# Mutating a minibinder against glycine cleavage system H protein

The target was glycine cleavage system H protein.

Target sequence: MTTYYTKEHEWLRVDGDVATVGITAHAAEELGEIVFFEVTAQGAIKQGDSAAVVESVKAASDIYAPVNGEVVEANPALADDPSLINSAPEADGWMFTMRLADAAQLDDLLDAEAYKALIG

Starting binder sequence: RSRRSFERLKERAREVVRKAFEEMRERGVRDRGEFEELEREIEEVMRKTHDERVLRKRFREILRRLRRMWEEAEERRRRWRRRWRRR

Co-folded model of the target and the binder:
Amino acid sequence: MTTYYTKEHEWLRVDGDVATVGITAHAAEELGEIVFFEVTAQGAIKQGDSAAVVESVKAASDIYAPVNGEVVEANPALADDPSLINSAPEADGWMFTMRLADAAQLDDLLDAEAYKALIG
Amino acid sequence: RSRRSFERLKERAREVVRKAFEEMRERGVRDRGEFEELEREIEEVMRKTHDERVLRKRFREILRRLRRMWEEAEERRRRWRRRWRRR
Repeated sequence: MTTYYTKEHEWLRVDGDVATVGITAHAAEELGEIVFFEVTAQGAIKQGDSAAVVESVKAASDIYAPVNGEVVEANPALADDPSLINSAPEADGWMFTMRLADAAQLDDLLDAEAYKALIG
Repeated sequence: RSRRSFERLKERAREVVRKAFEEMRERGVRDRGEFEELEREIEEVMRKTHDERVLRKRFREILRRLRRMWEEAEERRRRWRRRWRRR
């Protein structure tokens, strides 16, 4: 199980051909208390497509598909408590799962050390 | 889809507006017209809305208004801080 990151502050945790997607603690902190979350994509998505929306009083952001694939499941806990994204962004605050279409795209993503260097 | 999820979204919208106003007041944002108007609007939305998709759309509109009010307050604070620059 390997975790990758994007420059847009998404993380992607890969287990076989299925991945779990969310945002990093850095992104959640920048957004502030999240009060609205919705997965807007269903089925096939392409890298860079908007897959979900997250909003706080301070900011709104799209969550982009890190790679090509298909959205499988939205985290149902976030409908009831989107603040899980703030309290456990890289654990219980996961946003959606997806099936990978092209594992070669993972080579373009950041590992944990490269992401840490990105955010300083 | 769930009636419990729908009711929770209504409650969350009320709480978000209340908390945002409290925080803005603590930062010195005047509570004149805009806060009361928005509170009235959220209660009317809660009363009139029976469709979760419509409620979500309205809630995002209210969040956008709150963000504009917040950004204006932060711009005022940044201008104040710039006047007191140190060498």

All structures and binding outcomes came from prediction, and none was measured.

## Step 1: R67I

R67I seemed to diminish predicted affinity greatly. In the starting design, R67 on binder helix 3 formed a salt bridge with target E55, hydrogen-bonded to the backbone of target S56 and lay against the loop residues V57, K58 and A59 beyond it. With isoleucine, no reliable complex was obtained. A short, branched hydrocarbon can supply neither the charge nor the hydrogen bond, which probably explained the loss. The starting design was kept.

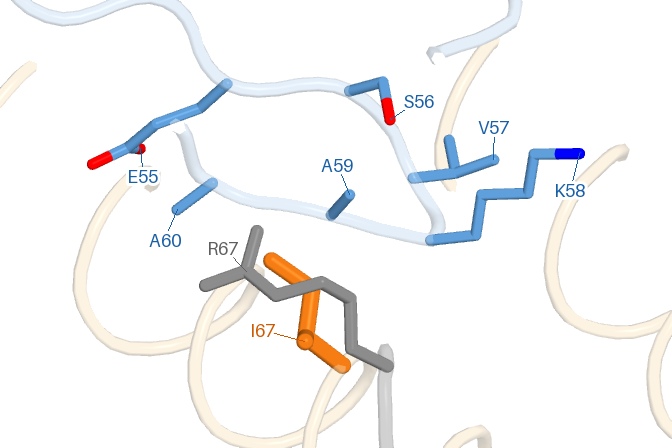
R67I beside target residues E55 to A60, with the old side chain in gray, the new one in orange and the target's residues in blue. In every panel, a dashed line is a polar contact in that particular model; a bond that most other predictions lack is treated as absent in the text.

## Step 2: R12A

Variant R12A behaved as a severely compromised binder in the prediction. R12, on binder helix 1, had rested against target V35 and P82 and hydrogen-bonded to the backbone of target A79 and D80. The alanine variant could not be placed with confidence, plausibly because a methyl group could neither span that gap nor donate hydrogen bonds. Arginine stayed.

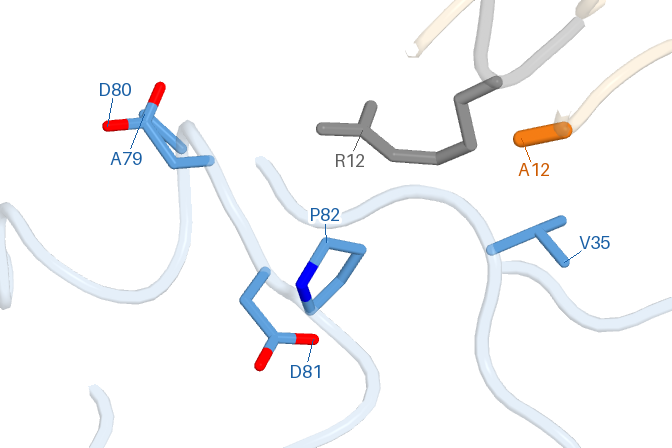
R12A with target V35 and A79 to P82.

## Step 3: E23L

With E23L, predicted binding improved greatly over the starting design. E23, on binder helix 1, had made no lasting contact with the target, whereas leucine settled against target V57 and K58. A nonpolar side chain probably suited the valine and the hydrocarbon stem of the lysine better than a carboxylate did.

Elsewhere, binder R12 gained a hydrogen bond to the backbone of target V35, and binder R67 reached target A60, while binder R8 lost its salt bridge to target D80. E23L was carried forward.

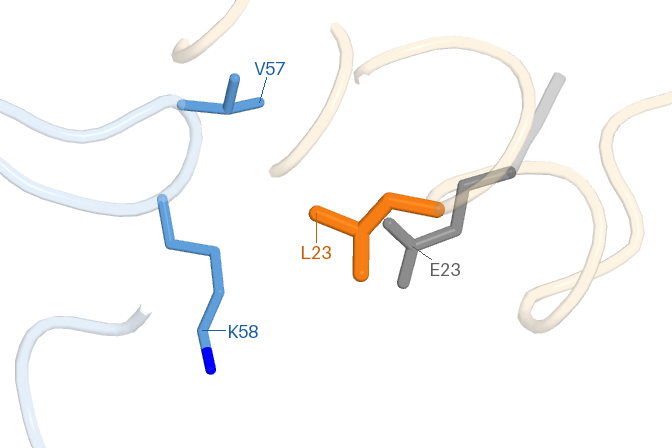
E23L with target V57 and K58.

## Step 4: R12S

With R12S swapped in, the binder ended up far weaker in the model than the best design so far. R12 had bonded to the backbone of target V35 and D80 and touched V35 and P82. Serine gave no dependable binding arrangement. Its hydroxyl can form hydrogen bonds, but the side chain was presumably too short to link these separate stretches of the target. The mutation was dropped.

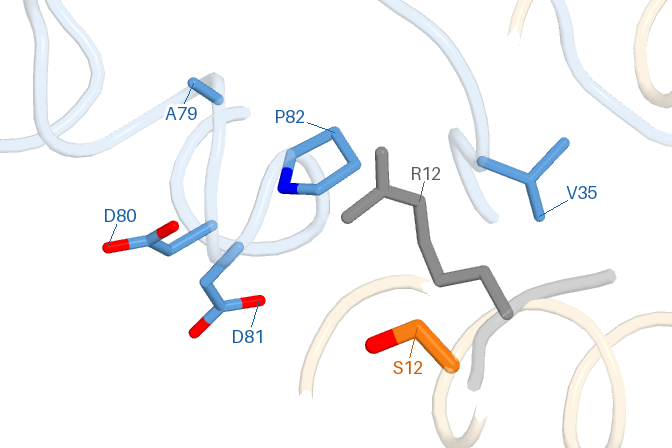
R12S with target V35, D80, P82 and their neighbours.

## Step 5: R60M

R60M appeared to cut predicted affinity sharply. R60, on binder helix 3, had leaned on target F36 and formed a salt bridge with target E55. The methionine variant had no well-defined position on the target. Methionine retains much of arginine's length and flexibility, so the result suggested that packing without the charge was insufficient. R60 was retained.

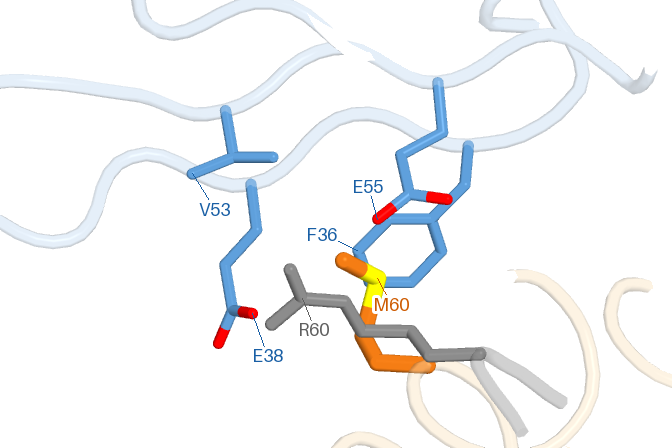
R60M with target F36, E38, V53 and E55.

## Step 6: R67I

Variant R67I, now in the E23L background, behaved as a badly compromised binder in the model. Binder R67 had held target E55 and the S56 backbone while lying along target V57 to A60. Isoleucine again yielded no trustworthy complex, so the added leucine apparently could not compensate. The mutation was discarded.

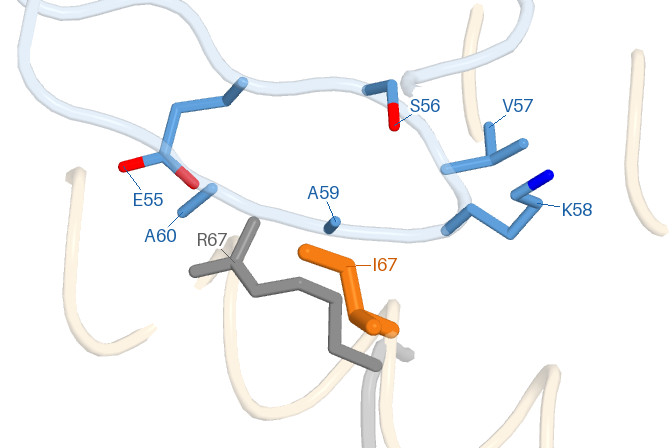
R67I with target residues E55 to A60.

## Step 7: W70Y

With W70Y, computed binding improved over the best design so far. Tryptophan and tyrosine at this helix 3 position both rested against target K58, so the contacts did not explain the gain. Aromatic rings often pair well with lysine, and the smaller ring may simply have fitted more comfortably. W70Y was carried forward alongside E23L.

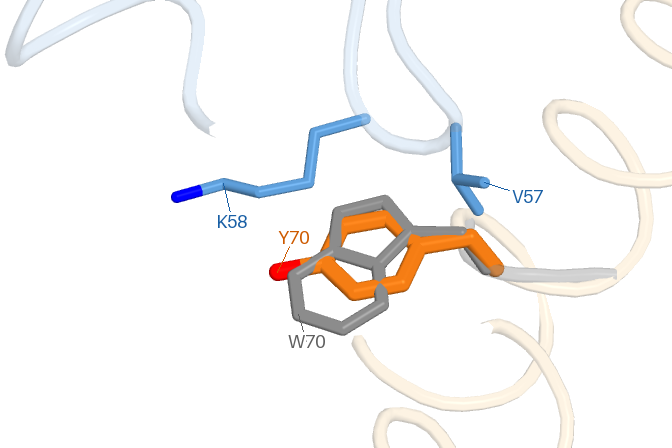
W70Y with target V57 and K58.

## Step 8: R78Y

After R78Y was swapped in, the binder was predicted to bind much like the best design so far. Position 78 lay farther along binder helix 3, where neither arginine nor tyrosine engaged the target consistently. That probably explained why exchanging a charge for a ring mattered so little. The mutation was not adopted.

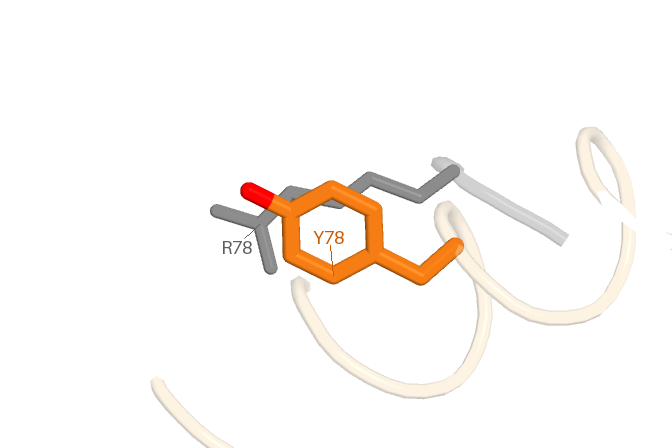
R78Y, with no target residue near enough to be drawn.

## Step 9: V16A

V16A seemed to diminish modelled affinity. V16, on binder helix 1, had only grazed target V35 and V57. With alanine, the binder shifted and position 16 met target V35 and F36.

Binder L9 and R12 also came against target F36, and R12 bonded to the backbone of target F37. In exchange, R12 gave up its hold on target V35, and binder R8 left target D80. Valine may have acted as a spacer that kept the helix in a more favorable position. It was kept.

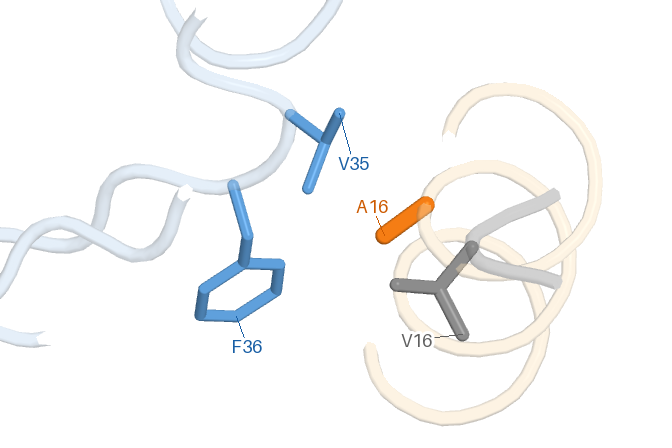
V16A with target V35 and F36, the old binder being laid onto the new pose.

## Step 10: L63M

Variant L63M behaved as a much poorer binder in the prediction. L63, on binder helix 3, had sat against target V35, and the methionine variant could not be docked reliably. Both side chains are hydrophobic, so leucine's branched shape was the likely requirement, with the longer, more flexible methionine fitting less well. Leucine stayed.

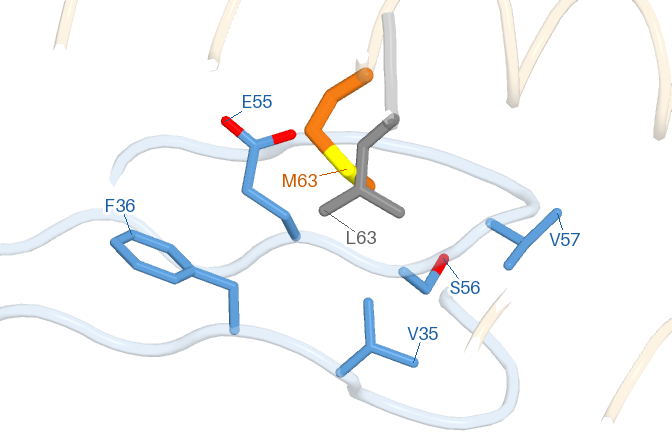
L63M with target V35, F36 and E55 to V57.

## Step 11: R67H

With R67H, predicted binding deteriorated steeply against the best design so far. Histidine still touched target K58 and A59 and made a hydrogen bond to the K58 backbone. However, the salt bridge to target E55, the bond to the S56 backbone and the contacts with V57 and A60 were gone. Shorter and mostly uncharged at neutral pH, histidine apparently replaced only part of arginine's role. It was not kept.

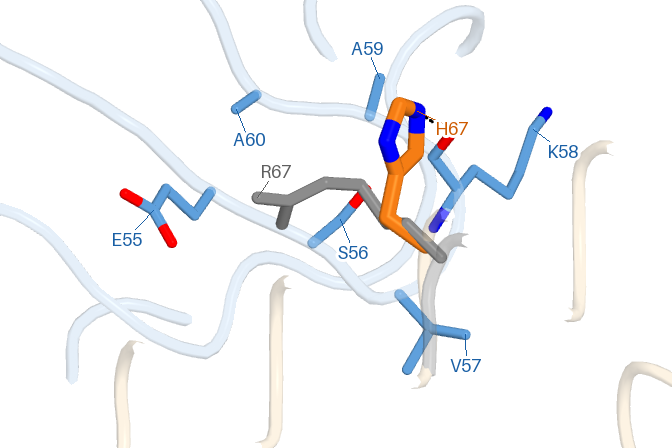
R67H with target residues E55 to A60.

## Step 12: R67I

With R67I swapped into the design carrying E23L and W70Y, the binder ended up with far weaker predicted binding. As before, no credible complex emerged. The two accepted mutations evidently did not offset the loss of arginine's hold on target E55 and the adjoining loop. R67 remained.

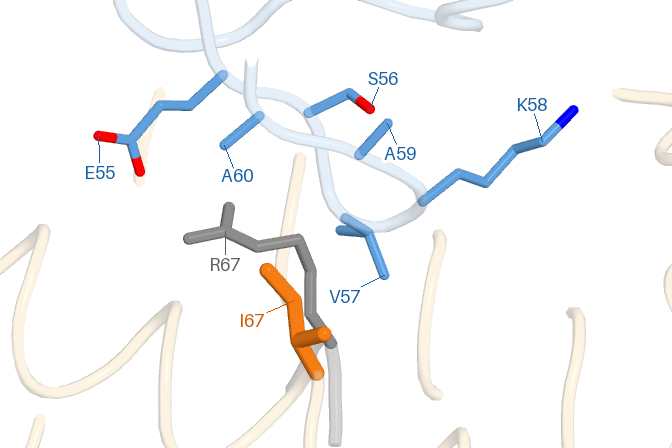
R67I laid onto the earlier design's pose, with target residues E55 to A60.

## Step 13: R12K

R12K seemed to lower computed affinity drastically. Lysine made no persistent target contact, whereas arginine had bonded to the backbone of target V35 and D80 and touched V35 and P82. Binder V16 gained contact with target V35, and binder R60 a salt bridge to target E38, but binder R8 lost target D80.

Positive charge alone was therefore probably insufficient. Arginine's flat guanidinium group can donate hydrogen bonds across a wider span than lysine's single amine. The mutation was rejected.

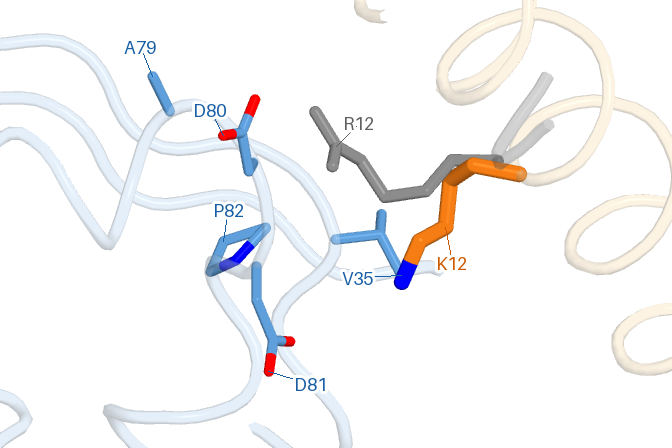
R12K with target V35 and A79 to P82.

## Step 14: R8A

Variant R8A behaved in the model as a binder roughly equivalent to the best design so far. Alanine at this helix 1 position touched target D80, as arginine had. The salt bridge there had already disappeared with E23L, so the long side chain probably had little left to contribute. The mutation was not carried forward.

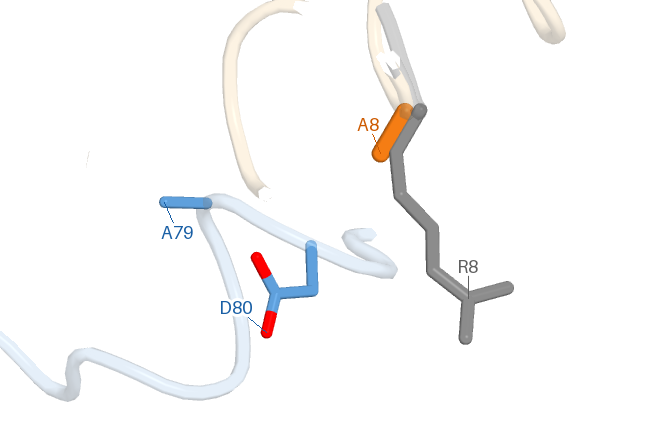
R8A with target A79 and D80.

## Step 15: R67F

With R67F, predicted binding fell far below that of the best design so far, and the binder's placement became uncertain. Phenylalanine offered bulk for packing along target V57 to A60, but could not reproduce the salt bridge to target E55 or the hydrogen bond to the S56 backbone. This again pointed to arginine's polar tip, and R67 was kept.

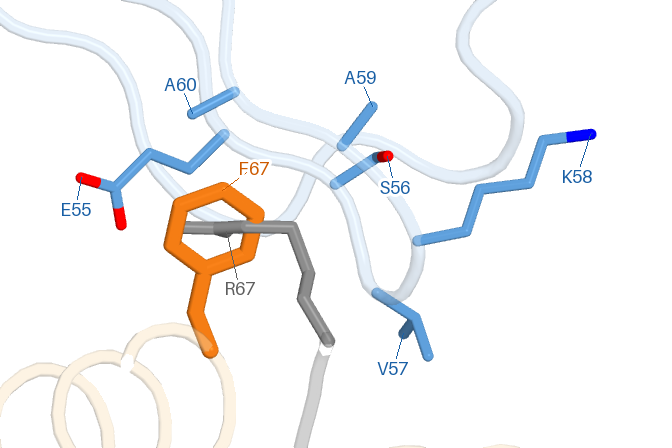
R67F with target residues E55 to A60.

## Step 16: L66K

Once L66K was swapped in, the binder was expected to bind far more weakly. L66, on binder helix 3, had pressed against target V57, which binder L23 also touched. Lysine gave no convincing bound structure, plausibly because burying a charge in this nonpolar cluster was costly. Leucine was retained.

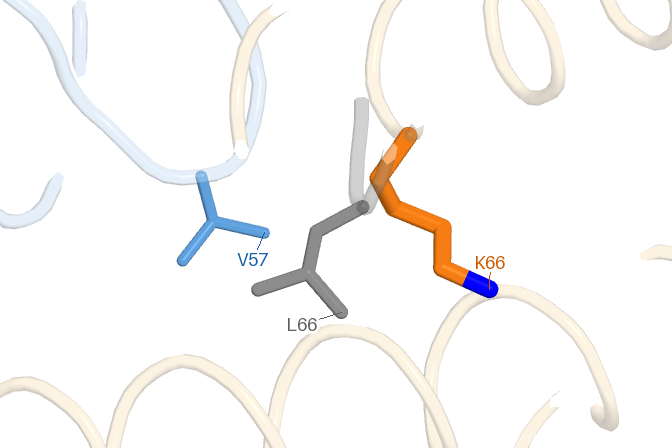
L66K with target V57.

## Step 17: R60A

R60A appeared to diminish predicted affinity severely, and no reliable complex was found. Alanine lacked both the long stem that had lain on target F36 and the charge that had paired with target E55. Together with R60M, this suggested that nonpolar residues, long or short, were poor substitutes. The mutation was dropped.

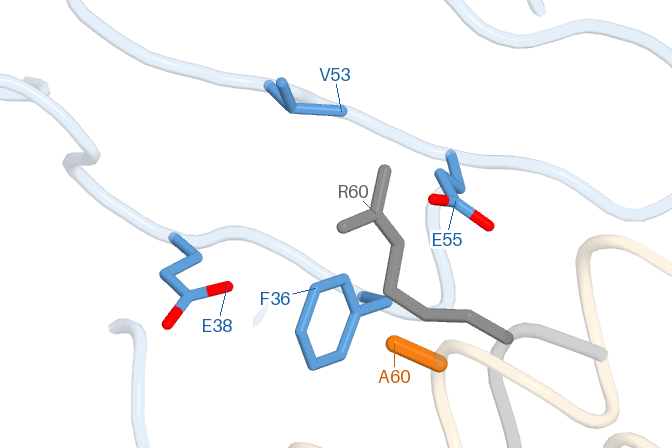
R60A with target F36, E38, V53 and E55.

## The final design

The best design overall carried E23L and W70Y. It had a confidently modelled interface and was predicted to bind far better than the start.

Final sequence: RSRRSFERLKERAREVVRKAFELMRERGVRDRGEFEELEREIEEVMRKTHDERVLRKRFREILRRLRRMYEEAEERRRRWRRRWRRR

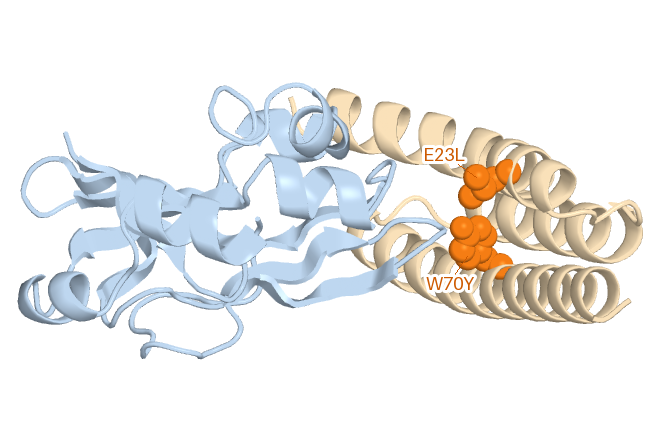
The final complex, with the target in pale blue, the binder in pale orange and the side chains changed by E23L and W70Y as orange spheres.

## What this target wanted from a binder

The predictions favored arginine at binder positions 12, 60 and 67. R12 linked the target backbone at V35 and D80, R60 and R67 both paired with target E55, and R67 also held the loop from S56 to A60. Every replacement tried at these positions fared far worse, even lysine at 12.

Around these anchors, the predictions favored well-fitted nonpolar side chains: leucine at binder positions 23 and 66 against target V57, leucine at 63 against target V35, and valine over alanine at 16. Tyrosine was preferred to tryptophan at 70, beside target K58. Binder positions 8 and 78 each tolerated the one substitution tried.

The changes to avoid were replacing the anchoring arginines, placing charged residues at binder positions 23 or 66, and assuming that a similar side chain, as in L63M or R12K, would do the same job.